Substitutions in an antibody Fv against a PTS EIIA type-4 domain protein

The starting design is an antibody Fv modelled against helices and adjoining loops of a PTS EIIA type-4 domain-containing protein from Gammaproteobacteria. All structures and binding effects here are computed, not measured.

Target: MTPRLLLVAHAPLASALAAAAQTILGPPTLSTVAIDFDNDREDGGCEIVSALAEPSAQAGTLVLVDVAGASPCNSVLRAVGDRRDIEIVAGLGLAMLLRVYNYHNRDLATLATLAAEAGSRSTARLTPPI

Starting design: VH: EVKLEESGGGLVQPGRSMKLSCVASGFLFNIMFMNWVRQSPEKGLEWIAQIGDSESPDETYYSDSVKGRFTISRDDSKSSVYLQMKNLRSEDMGIYYCTWRLSMIQNWGQGTSVTVSS VL: DVVMTQTPLSLPVSLGDQASISCRSSQSLDEDDGNNYPHWYLQKPGQSPKLLIHRASYRASGVPDRFSGSGSGTDFTLKISRVEAEDLGVYFCSQYNGYTETFGGGTKLELK

Here is the predicted structure of the unmutated complex.
Amino acid sequence: MTPRLLLVAHAPLASALAAAAQTILGPPTLSTVAIDFDNDREDGGCEIVSALAEPSAQAGTLVLVDVAGASPCNSVLRAVGDRRDIEIVAGLGLAMLLRVYNYHNRDLATLATLAAEAGSRSTARLTPPI
Amino acid sequence: EVKLEESGGGLVQPGRSMKLSCVASGFLFNIMFMNWVRQSPEKGLEWIAQIGDSESPDETYYSDSVKGRFTISRDDSKSSVYLQMKNLRSEDMGIYYCTWRLSMIQNWGQGTSVTVSS
Amino acid sequence: DVVMTQTPLSLPVSLGDQASISCRSSQSLDEDDGNNYPHWYLQKPGQSPKLLIHRASYRASGVPDRFSGSGSGTDFTLKISRVEAEDLGVYFCSQYNGYTETFGGGTKLELK
Repeated sequence: MTPRLLLVAHAPLASALAAAAQTILGPPTLSTVAIDFDNDREDGGCEIVSALAEPSAQAGTLVLVDVAGASPCNSVLRAVGDRRDIEIVAGLGLAMLLRVYNYHNRDLATLATLAAEAGSRSTARLTPPI
Repeated sequence: EVKLEESGGGLVQPGRSMKLSCVASGFLFNIMFMNWVRQSPEKGLEWIAQIGDSESPDETYYSDSVKGRFTISRDDSKSSVYLQMKNLRSEDMGIYYCTWRLSMIQNWGQGTSVTVSS
Repeated sequence: DVVMTQTPLSLPVSLGDQASISCRSSQSLDEDDGNNYPHWYLQKPGQSPKLLIHRASYRASGVPDRFSGSGSGTDFTLKISRVEAEDLGVYFCSQYNGYTETFGGGTKLELK
């Protein structure tokens, strides 16, 4: 079984990135849940807890968050607690998500490493073509 | 529009070597897996090799028919993929396609012809 | 290695016919939530293959809805509800496991 993917970000970023990836790749190769956080919603943490409580005994959950230290990220950290079947990577963007989907048949720790590498290497200053 | 252009094919004698090239234009090359697939009348389509994306170029896979003789590589500064073919045999004859892959989506170039003949 | 066996090798049709092409795998492909399910390609004369269906049943972008795919386990089918002239050519199934790929032998869809 492949890991599950949970996208947690400031609204509407998680669902927008999921939709963009699906436009490019078709239906996702990893079971994917997108959670969009609004500023003052009290129930955001409950949604994360519910998503993490679904059966993930097969391969675990990779959580991708937009910004480290922000409210969505902190809510994930609280929900995860001391679980060992979850990996969390910050810096979610389209390139990171697409890369993870390319490696869908890899284990959780490998996917987390691949996701983290994509974030730092997808940002570039471009020279216009001649 | 995404394009793949293969080159480097031609006539080669058995036992000799040949290097194929593929140039990609127009998008996300750095996150794509790249492949070579060949086609002959006798064997149909036969996948040959896959190379991982720009950050995993050592993640390479080969069909058993070419393992040890063929090497796939990529040069991201040139948006290019290569297939080094050594010790060519008559059964290696065919049209060689370069492909890119994002998840399950795969697109193919137009192919370059390889003829192995004495 | 997964072996993909296509039948028939040649399928003569009249325009407007329904066509059905079979692909059978040497082992079950049900693992990984259907991600190992076969893909279907069409190679028109003088062209390279183009993806039609991935993972048995998902149409690629721009593919008409007269193409449909189905199956599970070891038995997979591509159907064309009303064959048009641009559908003629050779159809290939393939299995990709994230590392390697194998192709079926092809089915030539041709006019009677």

Numbering runs sequentially along each chain rather than by an antibody scheme. Binder residues carry VH or VL, and unprefixed residues belong to the target. CDR-H1 lies against L98, N102 and Y103, while acidic side chains in CDR-H2 pair with R99, R106 and R121. CDR-H3 gathers around L25, and VL covers the loops at P27 to T29 and H104 to R106. Each mutant is built on and compared with the template, meaning the best design so far.

VH D53Q replaces an aspartate that forms a salt bridge with R99 and hydrogen bonds to Y103. Per the model, binding moves neither up nor down, so the template stays. The glutamine hydrogen bonds to both partners, and VH D76 picks up a salt bridge with R121, which together may cover for the missing charge.

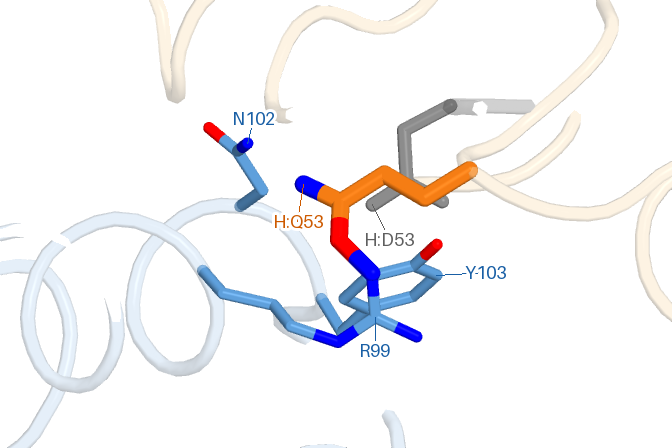
VH D53Q, with the old side chain in gray, the new one in orange, and target R99, N102 and Y103 in blue. The close-ups each come from a single predicted structure, whose polar contacts are dashed; the text follows the consensus of the predictions, so the two can differ.

VL Y99A removes a CDR-L3 ring that rests on N105 and R106. Swapped into the template, it does not appreciably alter predicted binding and is not kept. The alanine makes no lasting contact, suggesting that the ring contributes little.

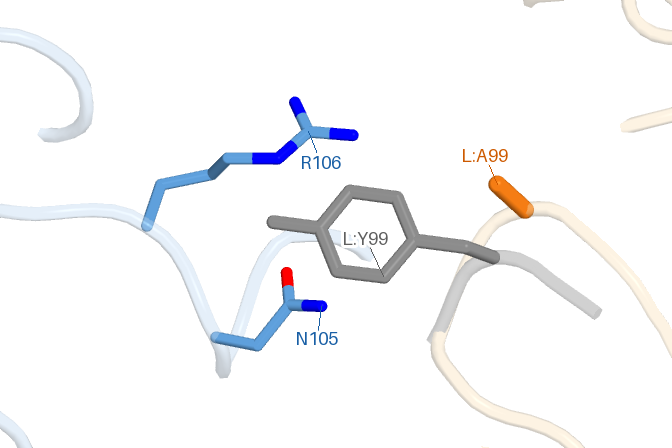
VL Y99A with target N105 and R106.

VL N35R + VL R55Y + VL Y58W changes CDR-L1 and CDR-L2. The asparagine touches H104 and hydrogen bonds to the T29 backbone, the arginine bonds to the backbone of P27 and P28, and the tyrosine lies on P27. Should these be adopted, the target is expected to be held about equally tightly, so the template stands. VL R35 bonds to the P28 backbone and reaches L30 and S31, while both new rings sit on P27. Backbone groups accept many partners, which may explain the tolerance.

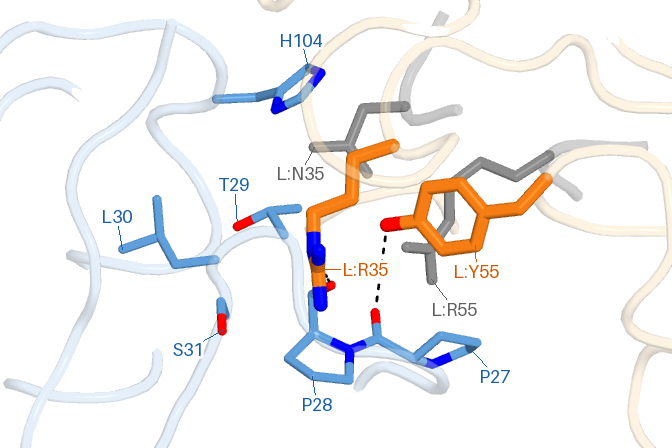
VL N35R + VL R55Y with target P27 to S31 and H104.

VH E55D + VL Y58F + VL Y99F shortens a glutamate that touches R99 and pairs with R121, and strips the hydroxyls from the tyrosines at P27 and at N105 and R106. Bottom line: predicted binding is essentially unaffected, and nothing carries forward. The aspartate loses R99 but keeps its salt bridge, and both rings keep their partners, so the hydroxyls look dispensable.

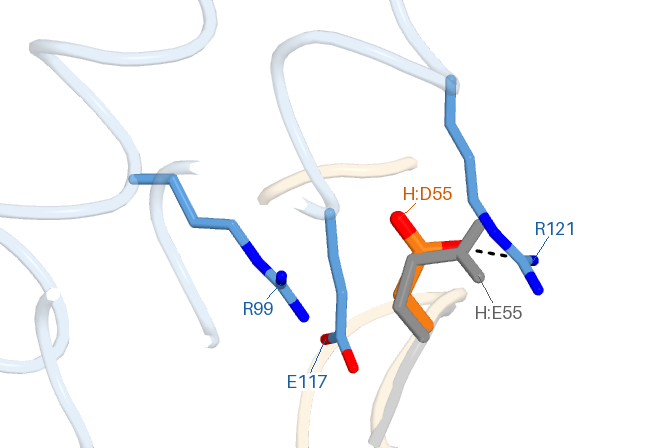
VH E55D with target R99, E117 and R121.

VH G52R puts a long side chain where a CDR-H2 glycine only grazes Y103. So here's the deal with this mutant: it is predicted to bind better, and it becomes the template. The arginine lies against Y103, and covering that ring plausibly outweighs having its positive charge near R106. Meanwhile VH M104 slips off H104, and VL Y99 stops packing against R106.

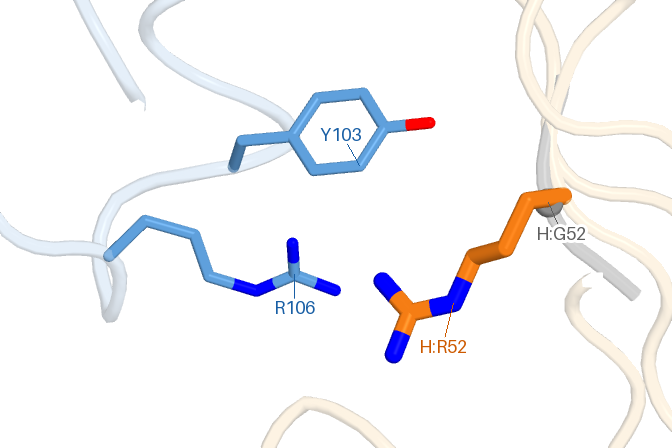
VH G52R with target Y103 and R106.

VH I31L + VH E55L + VL G34R alters a CDR-H1 isoleucine on L98, the glutamate at R99 and R121, and a CDR-L1 glycine with no stable contact. The model estimates that binding improves, and all three join the template. VH L31 keeps L98 and a backbone hydrogen bond to N102 while adding A95. VH L55 gives up the salt bridge but lies against R99, E117 and R121, whose side chains have nonpolar stems. VL R34 finds no regular partner. Better packing is a reasonable guess, though no single substitution can be credited.

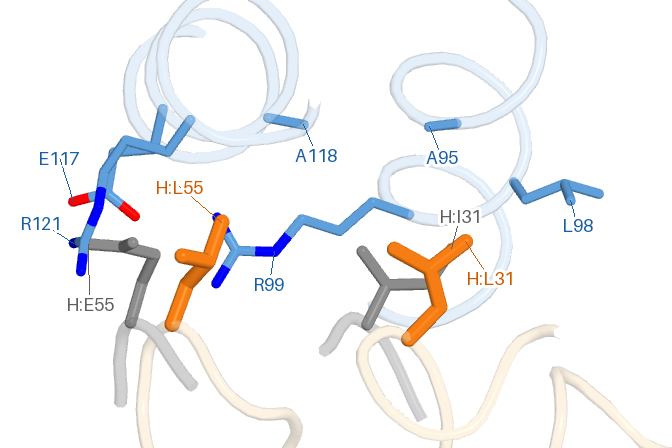
VH I31L + VH E55L with target A95, L98, R99, E117, A118 and R121.

VH S54G + VH M104F + VL Y96G changes the CDR-H3 methionine on T29 and two residues that do not consistently reach the target. Per the model, binding moves downward, and the mutant is dropped. The phenylalanine touches T29 and H104, and VH L55 shifts from E117 to A118. These contacts do not explain the loss, although a rigid ring or floppier loops could.

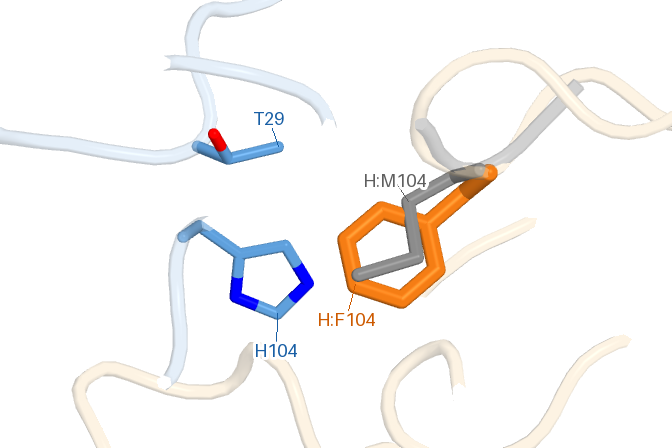
VH M104F with target T29 and H104.

VH Q106K adds a positive charge at a CDR-H3 position clear of the target. Placed in the template, it leaves computed binding about the same and is set aside. The lysine also stays clear, which is probably why.

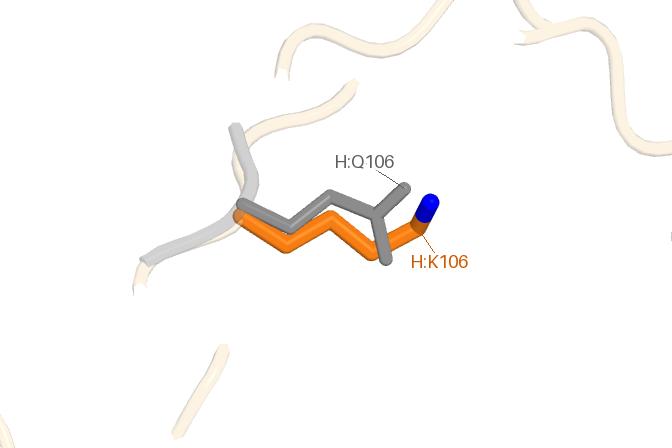
VH Q106K, with no target residue near enough to draw.

VL N36T replaces a CDR-L1 asparagine with no settled target partner. Should it be adopted, the predicted hold is about as tight as before, so it is left out. The threonine has no partner either. VH M104 regains H104 and VL N35 hydrogen bonds to that histidine, apparently to little effect.

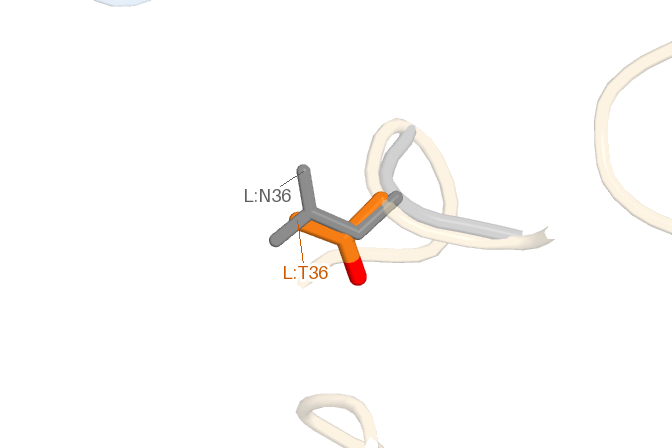
VL N36T, with no target residue within drawing range.

VH M32A + VH M104F + VL G98E changes a CDR-H1 methionine without lasting contact, the methionine on T29, and a CDR-L3 glycine that skims N105. Bottom line: poorer predicted binding, and the template is retained. The alanine grazes N102, and the phenylalanine again meets T29 and H104. The glutamate pairs with R106 and bonds to the backbone of H104 and N105, while VL Y99 loses N105. Those new bonds may fail to repay the cost of pulling a charge from water, or another substitution may mask them.

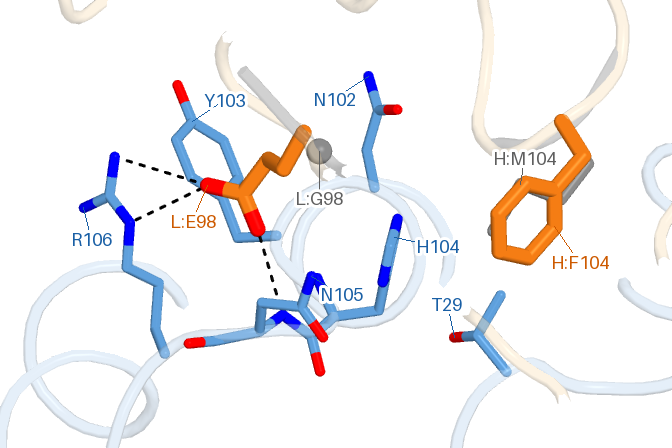
VH M104F + VL G98E with target T29 and N102 to R106.

VH S56D + VL D33E + VL G98F replaces a serine hydrogen bonded to R99, an aspartate just brushing T2, and the glycine beside N105. Here's the deal: modelled binding is about the same, so none is kept. The phenylalanine spreads over Y103, N105 and R106, but VH D56 lacks the R99 bond and VL Y99 loses N105. Gains and losses may cancel.

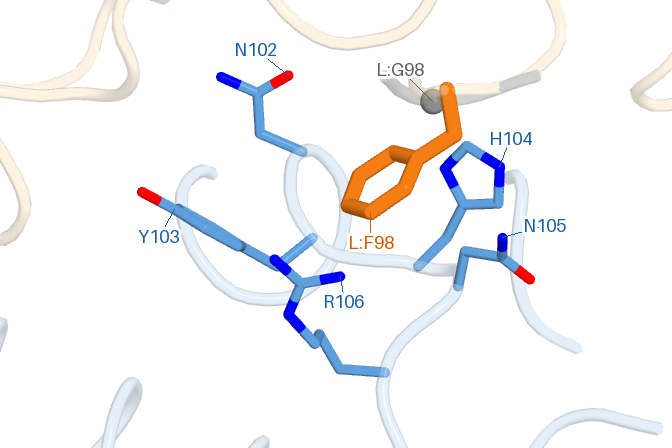
VL G98F with target N102 to R106.

VH L31F + VH R52L + VH S56E changes the leucine on A95 and L98, the arginine on Y103, and the serine bonded to R99. The model estimates little change in binding, and the template stays. The phenylalanine adds R99, while VH L52 hardly reaches Y103. VH E56 settles on Y103 and L114, near the like charge of E117, and VH N30 and VH S54 form hydrogen bonds to R99. These additions may compensate for losing the arginine's packing.

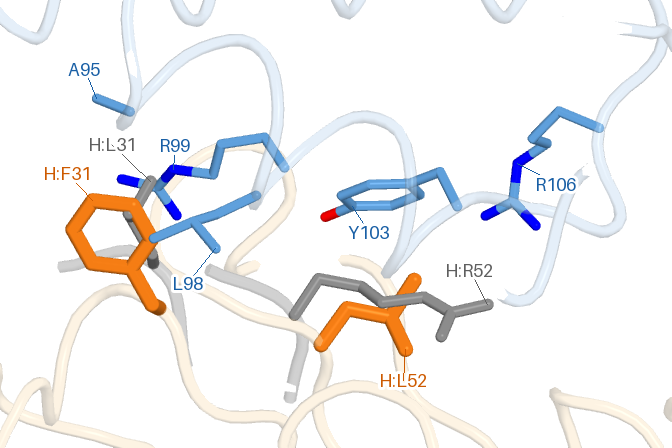
VH L31F + VH R52L with target A95, L98, R99, Y103 and R106.

VH M104F alone replaces the methionine resting on T29. Per the model, binding falls, so the methionine stays. The ring touches H104 as well as T29, so lost contact is not the explanation. A flexible, unbranched chain perhaps fits this spot better. The substitution could account for the losses in both earlier mutants containing it, though their other changes may also matter.

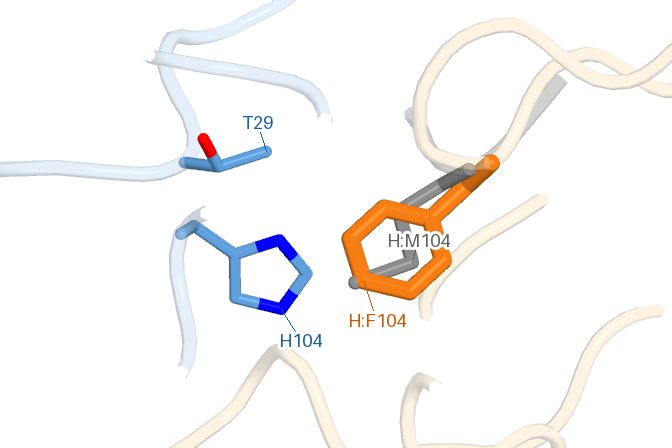
VH M104F beside target T29 and H104.

VH L31D + VH R101K + VL D32Y changes the leucine on A95 and L98, a CDR-H3 arginine that brushes N102, and a CDR-L1 aspartate with no firm contact in this template. Swapped in, the set impairs predicted binding and is discarded. VH D31 keeps the backbone bond to N102 but loses A95 and L98. The lysine still only skims N102, and the tyrosine reaches T2 and N105. Offering a charge to a nonpolar patch is a likely cause, though it is not isolated.

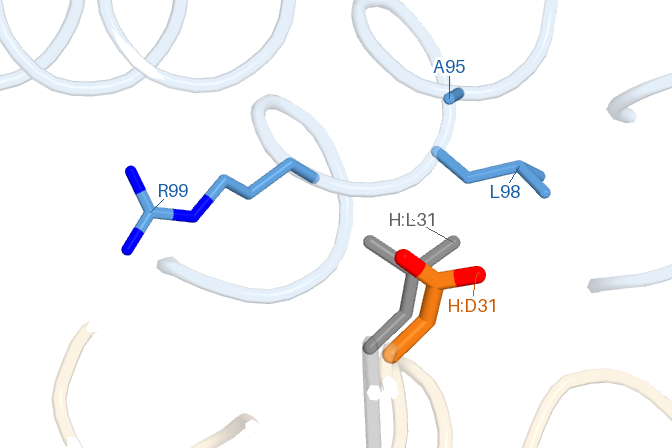
VH L31D with target A95, L98 and R99.

VH F33P + VH L102E + VL D32E replaces the ring on N102 and Y103, a leucine on L25, and that same CDR-L1 aspartate. Should these be adopted, the target is predicted to be held far more weakly, so they are rejected. The model cannot place this mutant reliably, leaving no new contacts to read. Proline removes the aromatic surface and may distort CDR-H1, while glutamate brings a charge to nonpolar L25. Either could be responsible.

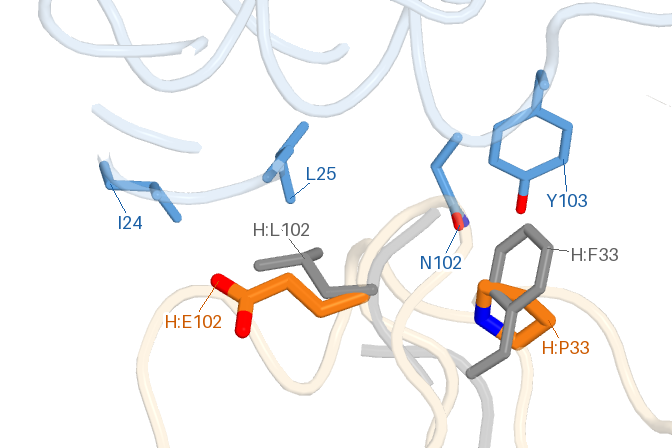
VH F33P + VH L102E with target I24, L25, N102 and Y103.

The best design overall carries VH I31L + VH G52R + VH E55L + VL G34R. It is predicted to bind better than the start, with moderate confidence in the modelled interface.

Final design: VH: EVKLEESGGGLVQPGRSMKLSCVASGFLFNLMFMNWVRQSPEKGLEWIAQIRDSLSPDETYYSDSVKGRFTISRDDSKSSVYLQMKNLRSEDMGIYYCTWRLSMIQNWGQGTSVTVSS VL: DVVMTQTPLSLPVSLGDQASISCRSSQSLDEDDRNNYPHWYLQKPGQSPKLLIHRASYRASGVPDRFSGSGSGTDFTLKISRVEAEDLGVYFCSQYNGYTETFGGGTKLELK

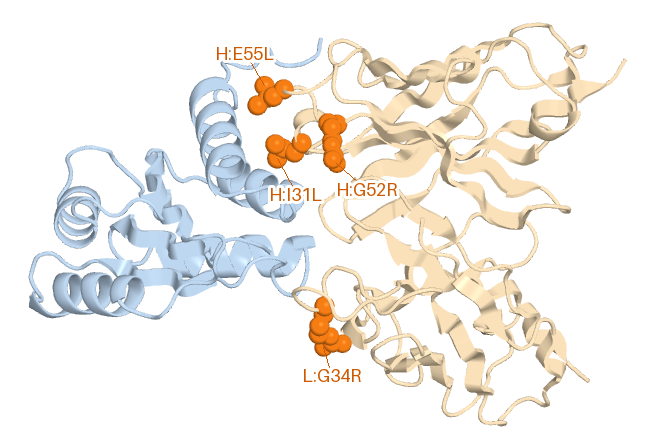
The final complex, with the target pale blue, the binder pale orange, and side chains that differ from the start as orange spheres.

For this target, the predictions favor packing against the helix from A95 to Y103. That means a nonpolar side chain at VH 31, arginine at VH 52 (the only gain isolated to one substitution), and possibly leucine at VH 55. Around these, the best model keeps the VH F33 ring on N102 and Y103, a hydrogen bonding partner for R99 at VH 53, VH E59 paired with R106, and VH L102 and VH I105 on L25. VL 35, 55, 58 and 99 line the target loops and appear more forgiving.

The predictions favor methionine over phenylalanine at VH 104. Less directly, since the evidence comes from combined substitutions, they argue against acids at VH 31 or VH 102 and proline at VH 33. They give no support to adding contacts for their own sake, as several mutants touch more of the target with no computed gain in binding.